User: The target is the phosphorelay protein LuxU from Vibrio brasiliensis.

Target sequence: MEYSCTELNYLINNVCFGNEADAMSLIKNLRSEILALGICCDPTSQSFVSIEDISSRKHKLVGSSGLLGLFSLSKYLREIVFIDGQFEYNYYTFVASIRAIISYLDELIRQLGKGKSYRCTCHIE

Starting nanobody, numbered sequentially along the chain: QVQLVESGGGLVQVGGSLRLSCVVSGSYSGLFAIGWYRQAPGKRREMVADIYTERLPFYAGSVKGRFTISRDNAKKTSYLQMNNVKPEDTGVYYCRLIGYGIYWGQGTQVTVSS

Backbone model:
Amino acid sequence: MEYSCTELNYLINNVCFGNEADAMSLIKNLRSEILALGICCDPTSQSFVSIEDISSRKHKLVGSSGLLGLFSLSKYLREIVFIDGQFEYNYYTFVASIRAIISYLDELIRQLGKGKSYRCTCHIE
Amino acid sequence: QVQLVESGGGLVQVGGSLRLSCVVSGSYSGLFAIGWYRQAPGKRREMVADIYTERLPFYAGSVKGRFTISRDNAKKTSYLQMNNVKPEDTGVYYCRLIGYGIYWGQGTQVTVSS
């Protein structure tokens, strides 16, 4: 899952109507929700929840990321598989996935901080 | 760009053995997990075995004790050793990788006959 200038521009222009502070706030909130889901998958956590709740929360994040135009993230989340009764498997599946998800979100945050004229300049030789 | 190439599928008799291979090619920095799934005709794709970096492997209950997943990082390859195969093991076997993307192979057919 790599940075998409197209997806970031869609979020800023079509979802946030040019408001970059709102785009930043939405990305950071989504990042926080991803980390919170990881805690809920941990069978040793006080926040540990049922497989139905984990699946429901992931489904909501698939929807949320899609509505923001973050289609690469929405597809990635959709492809994560949780298995009923397999608590350690589900935890390690999500932990393996979280690195890519956070790397993607953090790249969006970094690019948003550059200002308009620098975001789509990925062809530097 | 990551590509998964499966091999080793085919016809095997009940109680026999078969070894599947999945070779990962292209850029694959951040290979976090690799595993095997299968799909029988008219059924949903199900997990067979999965192996995470520096963790013990996970197995479906139906294959535990008969199948062994392993990986060779130098060859960028995952293996599924299928022993004492049963008719219910028949299906298309898919390799799946979790990294900076989630990638699937095209699948390899395994057919168990008596």

Expert: Every structure and effect on binding described here comes from computation, not experiment.

User: Ile98, in the binder's CDR3, packs against target Ala96. Does I98L disrupt the binder's association with the target?

Expert: No, association is predicted to improve, so this becomes the working design. Leu98 only grazes target Tyr76, Thr93, Ala96 and Ser97. Moving the side chain's branch outward may ease the fit, but these light contacts don't explain the gain.

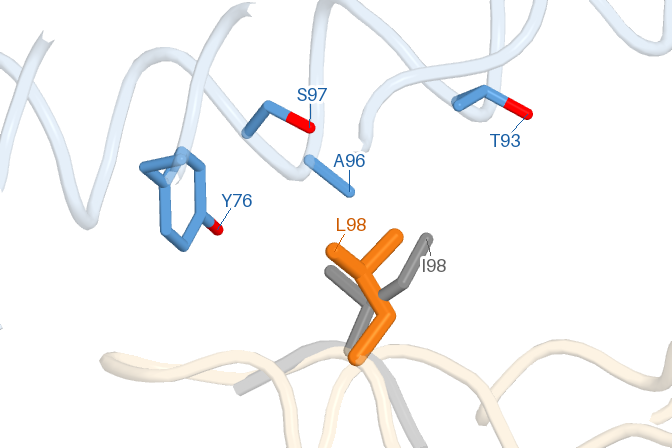
I98L beside target Tyr76, Thr93, Ala96 and Ser97, with the old side chain gray, the new one orange and the target blue. In every panel, a dashed line is a polar contact in that particular model; a bond that most other predictions lack is treated as absent in the text.

User: In CDR2, Asp50 hydrogen-bonds to target Tyr89, Leu56 lies against Tyr92, and Phe58 contacts Glu88, Tyr89 and Tyr92. What's D50G/L56M/F58A likely to do to binding?

Expert: Likely diminish it sharply. No reliable complex emerges. Losing both a hydrogen-bonding carboxylate and an aromatic ring probably leaves target Tyr89 poorly held.

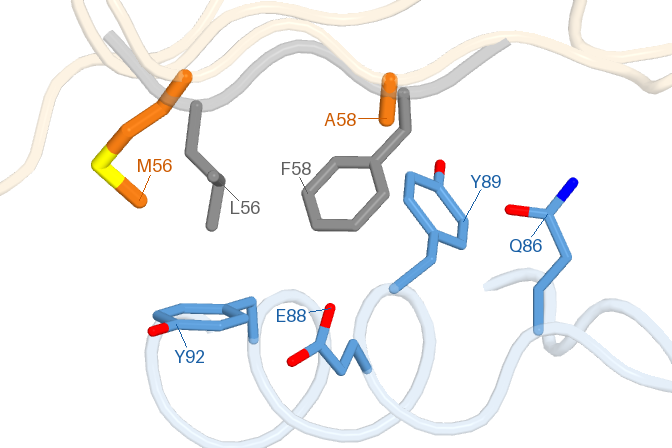
L56M and F58A with target Glu88, Tyr89 and Tyr92.

User: Binder Tyr52 packs against target Tyr89, Tyr92, Thr93 and Ala96 and hydrogen-bonds to Thr93, while Leu56 touches Tyr92. If the binder carried Y52N/L56Y, would its binding get stronger?

Expert: No, it is predicted to weaken greatly, with no dependable placement. Small, polar asparagine may cover this helix poorly, or the new tyrosine may crowd it.

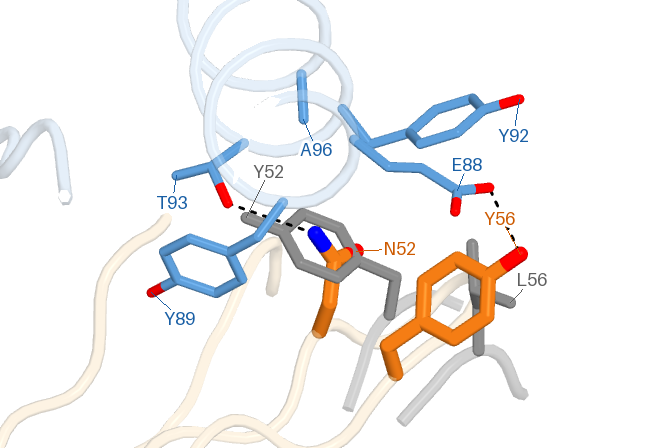
Y52N and L56Y with target Tyr89, Tyr92, Thr93 and Ala96.

User: Binder Asp50 and Phe58 flank target Tyr89, and Ile102 rests on Tyr76 and Glu79. Say we engineered in D50Y/F58M/I102V. Gain, loss, or no real change?

Expert: A large predicted loss, leaving the pose uncertain. A bulky ring replacing Asp50 could obstruct target Tyr89, though the other mutations also remove packing surface.

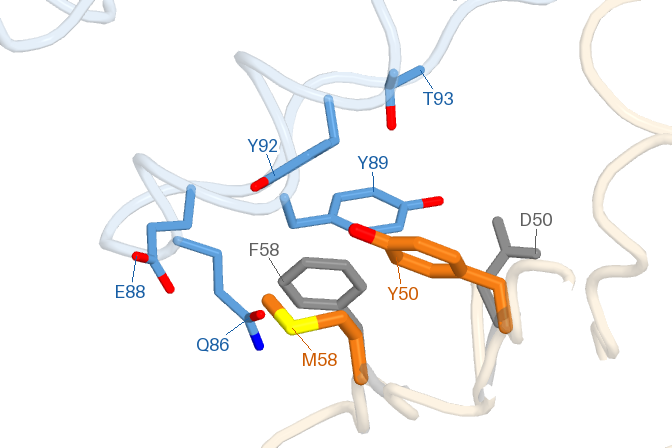
F58M and D50Y with target Glu88, Tyr89 and Tyr92.

User: Take Y52L alone, replacing the ring that hydrogen-bonds to target Thr93. Classify the variant as affinity-enhancing, affinity-reducing, or neutral.

Expert: Strongly affinity-reducing in the prediction, with no convincing complex. Leucine cannot make those hydrogen bonds, which this working design may depend on.

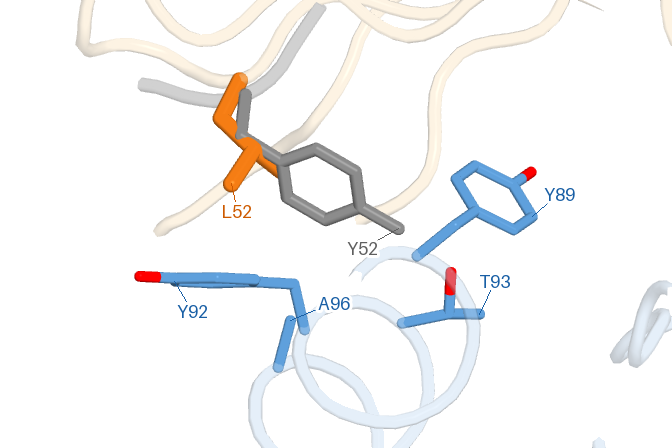
Y52L with target Tyr89, Tyr92, Thr93 and Ala96.

User: Binder Tyr52 and Phe58 both contact target Tyr89 and Tyr92. Does Y52F/F58Y disrupt association?

Expert: Yes, severely, according to the model, which finds no trustworthy pose. Both rings remain, so the likely cause is the hydroxyl removed at 52, the one added at 58, or both.

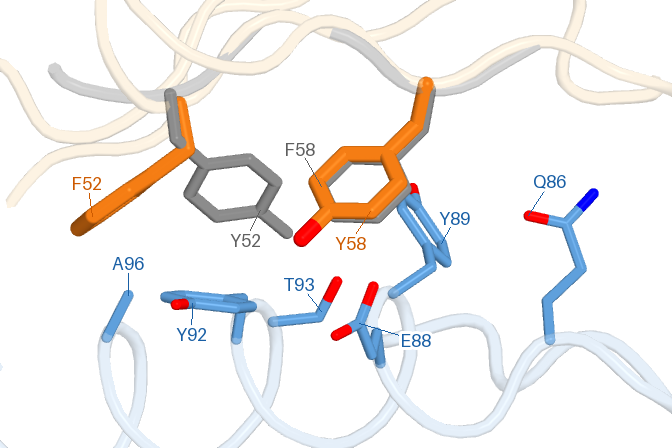
F58Y and Y52F with target Glu88, Tyr89, Tyr92 and Thr93.

User: Phe32 in CDR1 packs against target Ala96 and Arg99, while Leu56 and Phe58 share Tyr92. What's F32I/L56G/F58L likely to do?

Expert: Likely diminish binding greatly, and the binder has no settled position. Removing two rings and a leucine probably strips too much nonpolar surface from the interface.

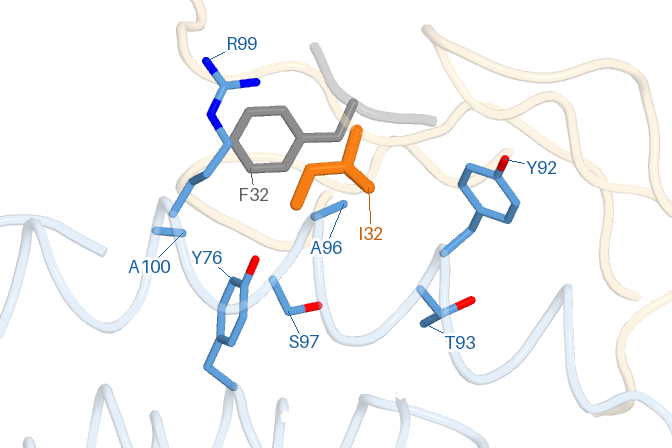
F32I with target Ala96, Ser97 and Arg99.

User: Binder Leu31 has no lasting target contact, Tyr52 bonds to target Thr93, and Gly101 brushes Met1 and Tyr76. With L31I/Y52L/G101D, would binding get stronger?

Expert: Yes, it is predicted to, and this becomes the working design. Leu52 packs against target Tyr89 and Tyr92 without the hydrogen bonds, and binder Phe58 loses its Tyr92 contact. Ile31 makes no steady contact, and Asp101 still only brushes Met1 and Tyr76. Since Y52L alone fares badly, one or both companions apparently compensate, though the contacts don't show how.

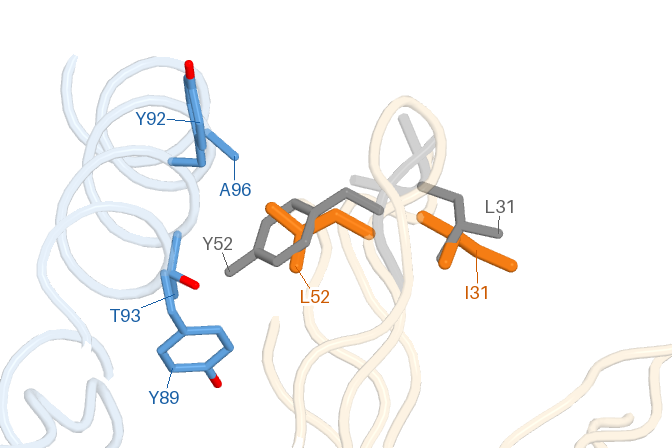
Y52L and L31I with target Tyr89, Tyr92, Thr93 and Ala96.

User: Gly30 in CDR1 makes no steady contact. Say we engineered in G30D. Gain, loss, or no real change?

Expert: A large computed loss, with no reliable pose. Contacts don't account for it; perhaps the loop, in this sequence, needs glycine's flexibility.

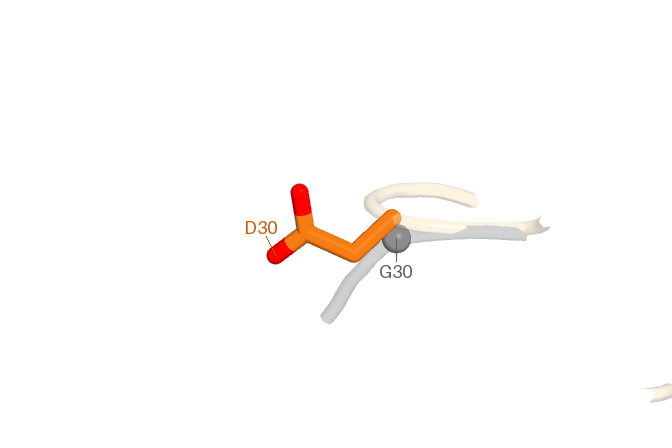
G30D in the binder, with no target residue near enough to draw.

User: Binder Arg96 lightly touches target Glu79 and Tyr89, and Asp101 skims Met1 and Tyr76. How would you classify R96L/D101T?

Expert: Predicted to be strongly affinity-reducing, without a credible complex. Both mutations remove charges, and Arg96 may complement target Glu79 or support CDR3's shape.

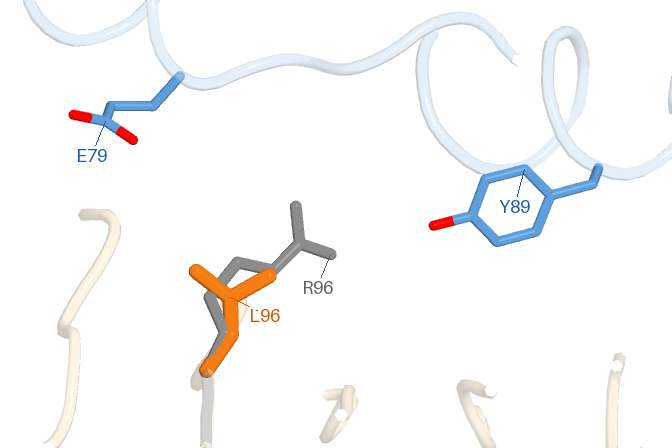
R96L with target Glu79 and Tyr89.

User: Binder Tyr59 grazes target Gln86, and Leu98 grazes Tyr76, Thr93 and Ser97. Does Y59F/L98G disrupt association?

Expert: Yes, the model predicts severe disruption and cannot place the binder with confidence. Glycine could leave a gap and loosen CDR3, although the lost Tyr59 hydroxyl may also matter.

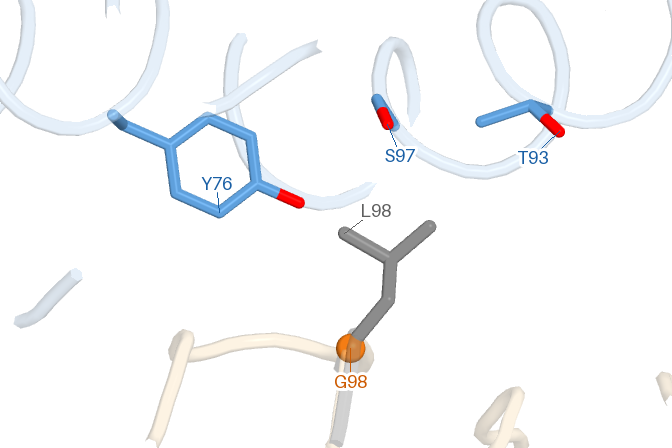
L98G with target Tyr76, Thr93 and Ser97.

User: Binder Leu52 packs against target Tyr89 and Tyr92, Leu98 sits lightly near Thr93, and Ile102 meets Tyr76 and Glu79. What's L52F/L98M/I102N likely to do?

Expert: Likely diminish binding. The binder adopts a different pose: Phe52 packs against target Val95 and Arg99, Met98 skims Arg31 and Leu35, and Asn102 hydrogen-bonds to Arg31. These contacts apparently fail to replace the original packing.

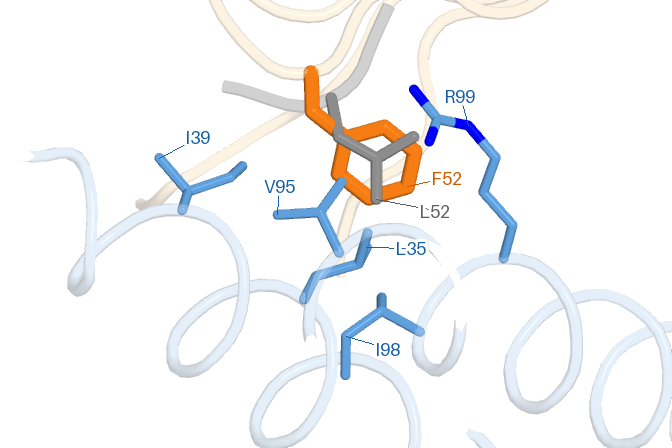
L52F with target Leu35, Val95 and Arg99.

User: Binder Phe32 lies against target Ala96, Ser97 and Arg99, and Arg96 just reaches Glu79 and Tyr89. With F32Y/R96V, would binding get stronger?

Expert: No, it is expected to weaken greatly, with no dependable pose. This is another loss involving binder Arg96, but the added hydroxyl at 32 could also fit poorly.

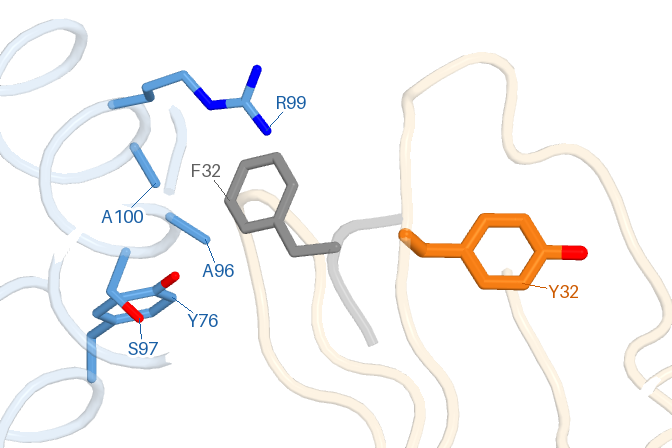
F32Y with target Ala96, Ser97 and Arg99.

User: Binder Gly30 and Leu56 currently lack steady contacts, and Gly99's backbone hydrogen-bonds to target Tyr76. Say we engineered in G30D/L56K/G99S. Gain, loss, or no real change?

Expert: A predicted gain, giving a new working design. Asp30 forms a salt bridge with target Arg99, Ser99 keeps the backbone bond, and Lys56 makes no lasting contact. The charge pairing plausibly helps, but G30D alone fares badly, so any benefit seems to need one or both companions.

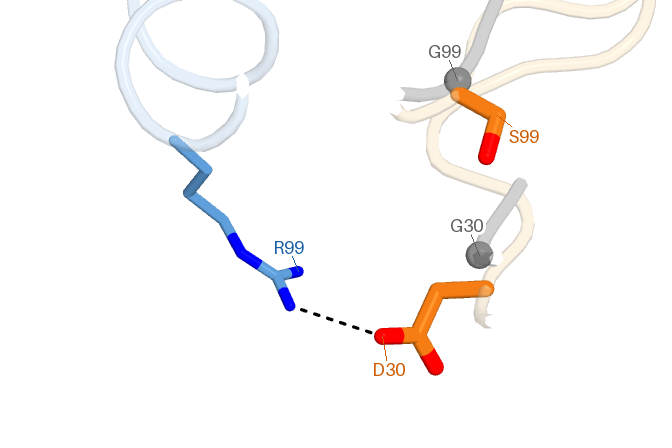
G99S and G30D with target Arg99.

User: Neither Ala33 in CDR1 nor Pro57 in CDR2 contacts the target steadily. How would you classify A33S/P57I?

Expert: Affinity-enhancing in the prediction, so both are carried forward. Neither new residue makes steady contact, but their neighbors shift. Binder Leu52 trades target Tyr89 for Thr93, and Lys56 replaces Arg55 against target Tyr92. The effect is probably indirect, through loop shape.

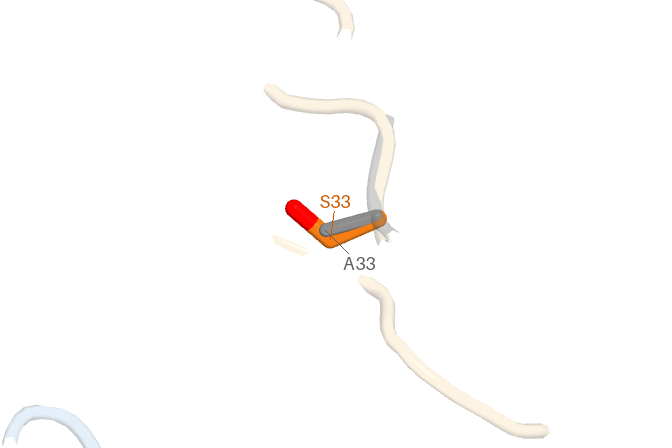
A33S in the binder, with no target residue near enough to draw.

User: Binder Phe32 packs against target Ala96 and Arg99, Asp50 bonds to Tyr89, and Phe58 contacts Glu88 and Tyr89. Does F32T/D50S/F58G disrupt association?

Expert: Yes, severe disruption is predicted, with no convincing complex. Shrinking all three probably sacrifices packing at two patches, along with the carboxylate's hydrogen bond.

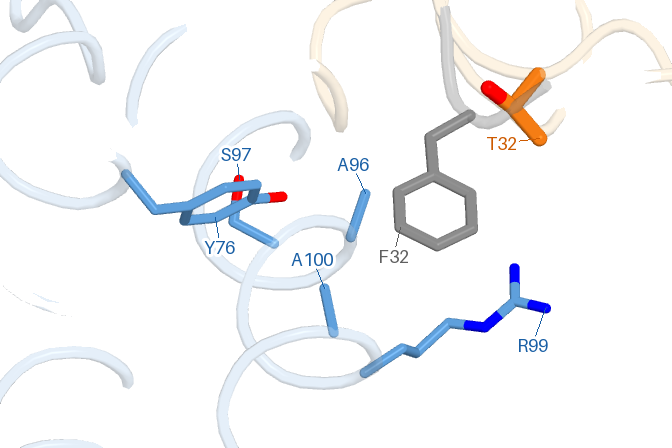
F32T with target Ala96, Ser97 and Arg99.

User: Which design is best overall, and what does this target want?

Expert: The best carries G30D/L31I/A33S/Y52L/L56K/P57I/I98L/G99S/G101D. It is predicted to bind far better than the start, with a confidently modelled interface.

Final sequence: QVQLVESGGGLVQVGGSLRLSCVVSGSYSDIFSIGWYRQAPGKRREMVADILTERKIFYAGSVKGRFTISRDNAKKTSYLQMNNVKPEDTGVYYCRLLSYDIYWGQGTQVTVSS

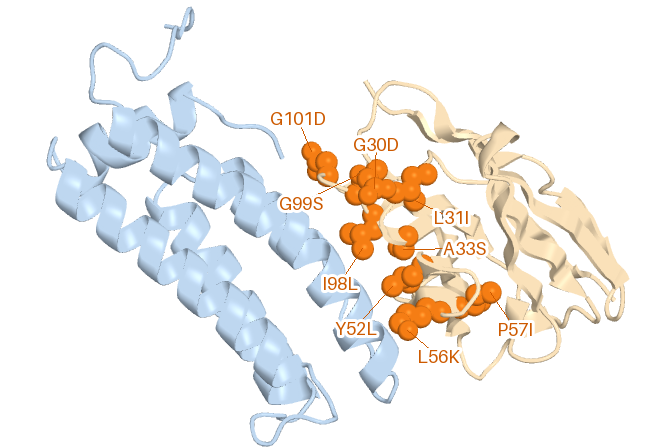
The whole final complex, with the target pale blue, the binder pale orange and the changed side chains as orange spheres.

The predictions favor surrounding target Tyr89 with hydrogen-bond partners, binder Asp50 and Tyr37, and nonpolar packing from Phe58 and Met47. Along the same target helix, they favor leucines at binder 52 and 98 against Thr93, Lys56 against Tyr92, and Phe32 against Ala96 and Arg99, with Asp30 pairing with that arginine.

Elsewhere, binder Ile102 covers target Tyr76 and Glu79, and Trp104 hydrogen-bonds to Glu79. The backbones of binder Tyr59, Ser99 and Tyr100 bond to target Gln86, Tyr76 and Met1, respectively.

The predictions argue against replacing binder Phe32, Asp50, Phe58 or Arg96, although each is changed only alongside other mutations. They also discourage introducing Y52L or G30D alone, since both are favored only in combination.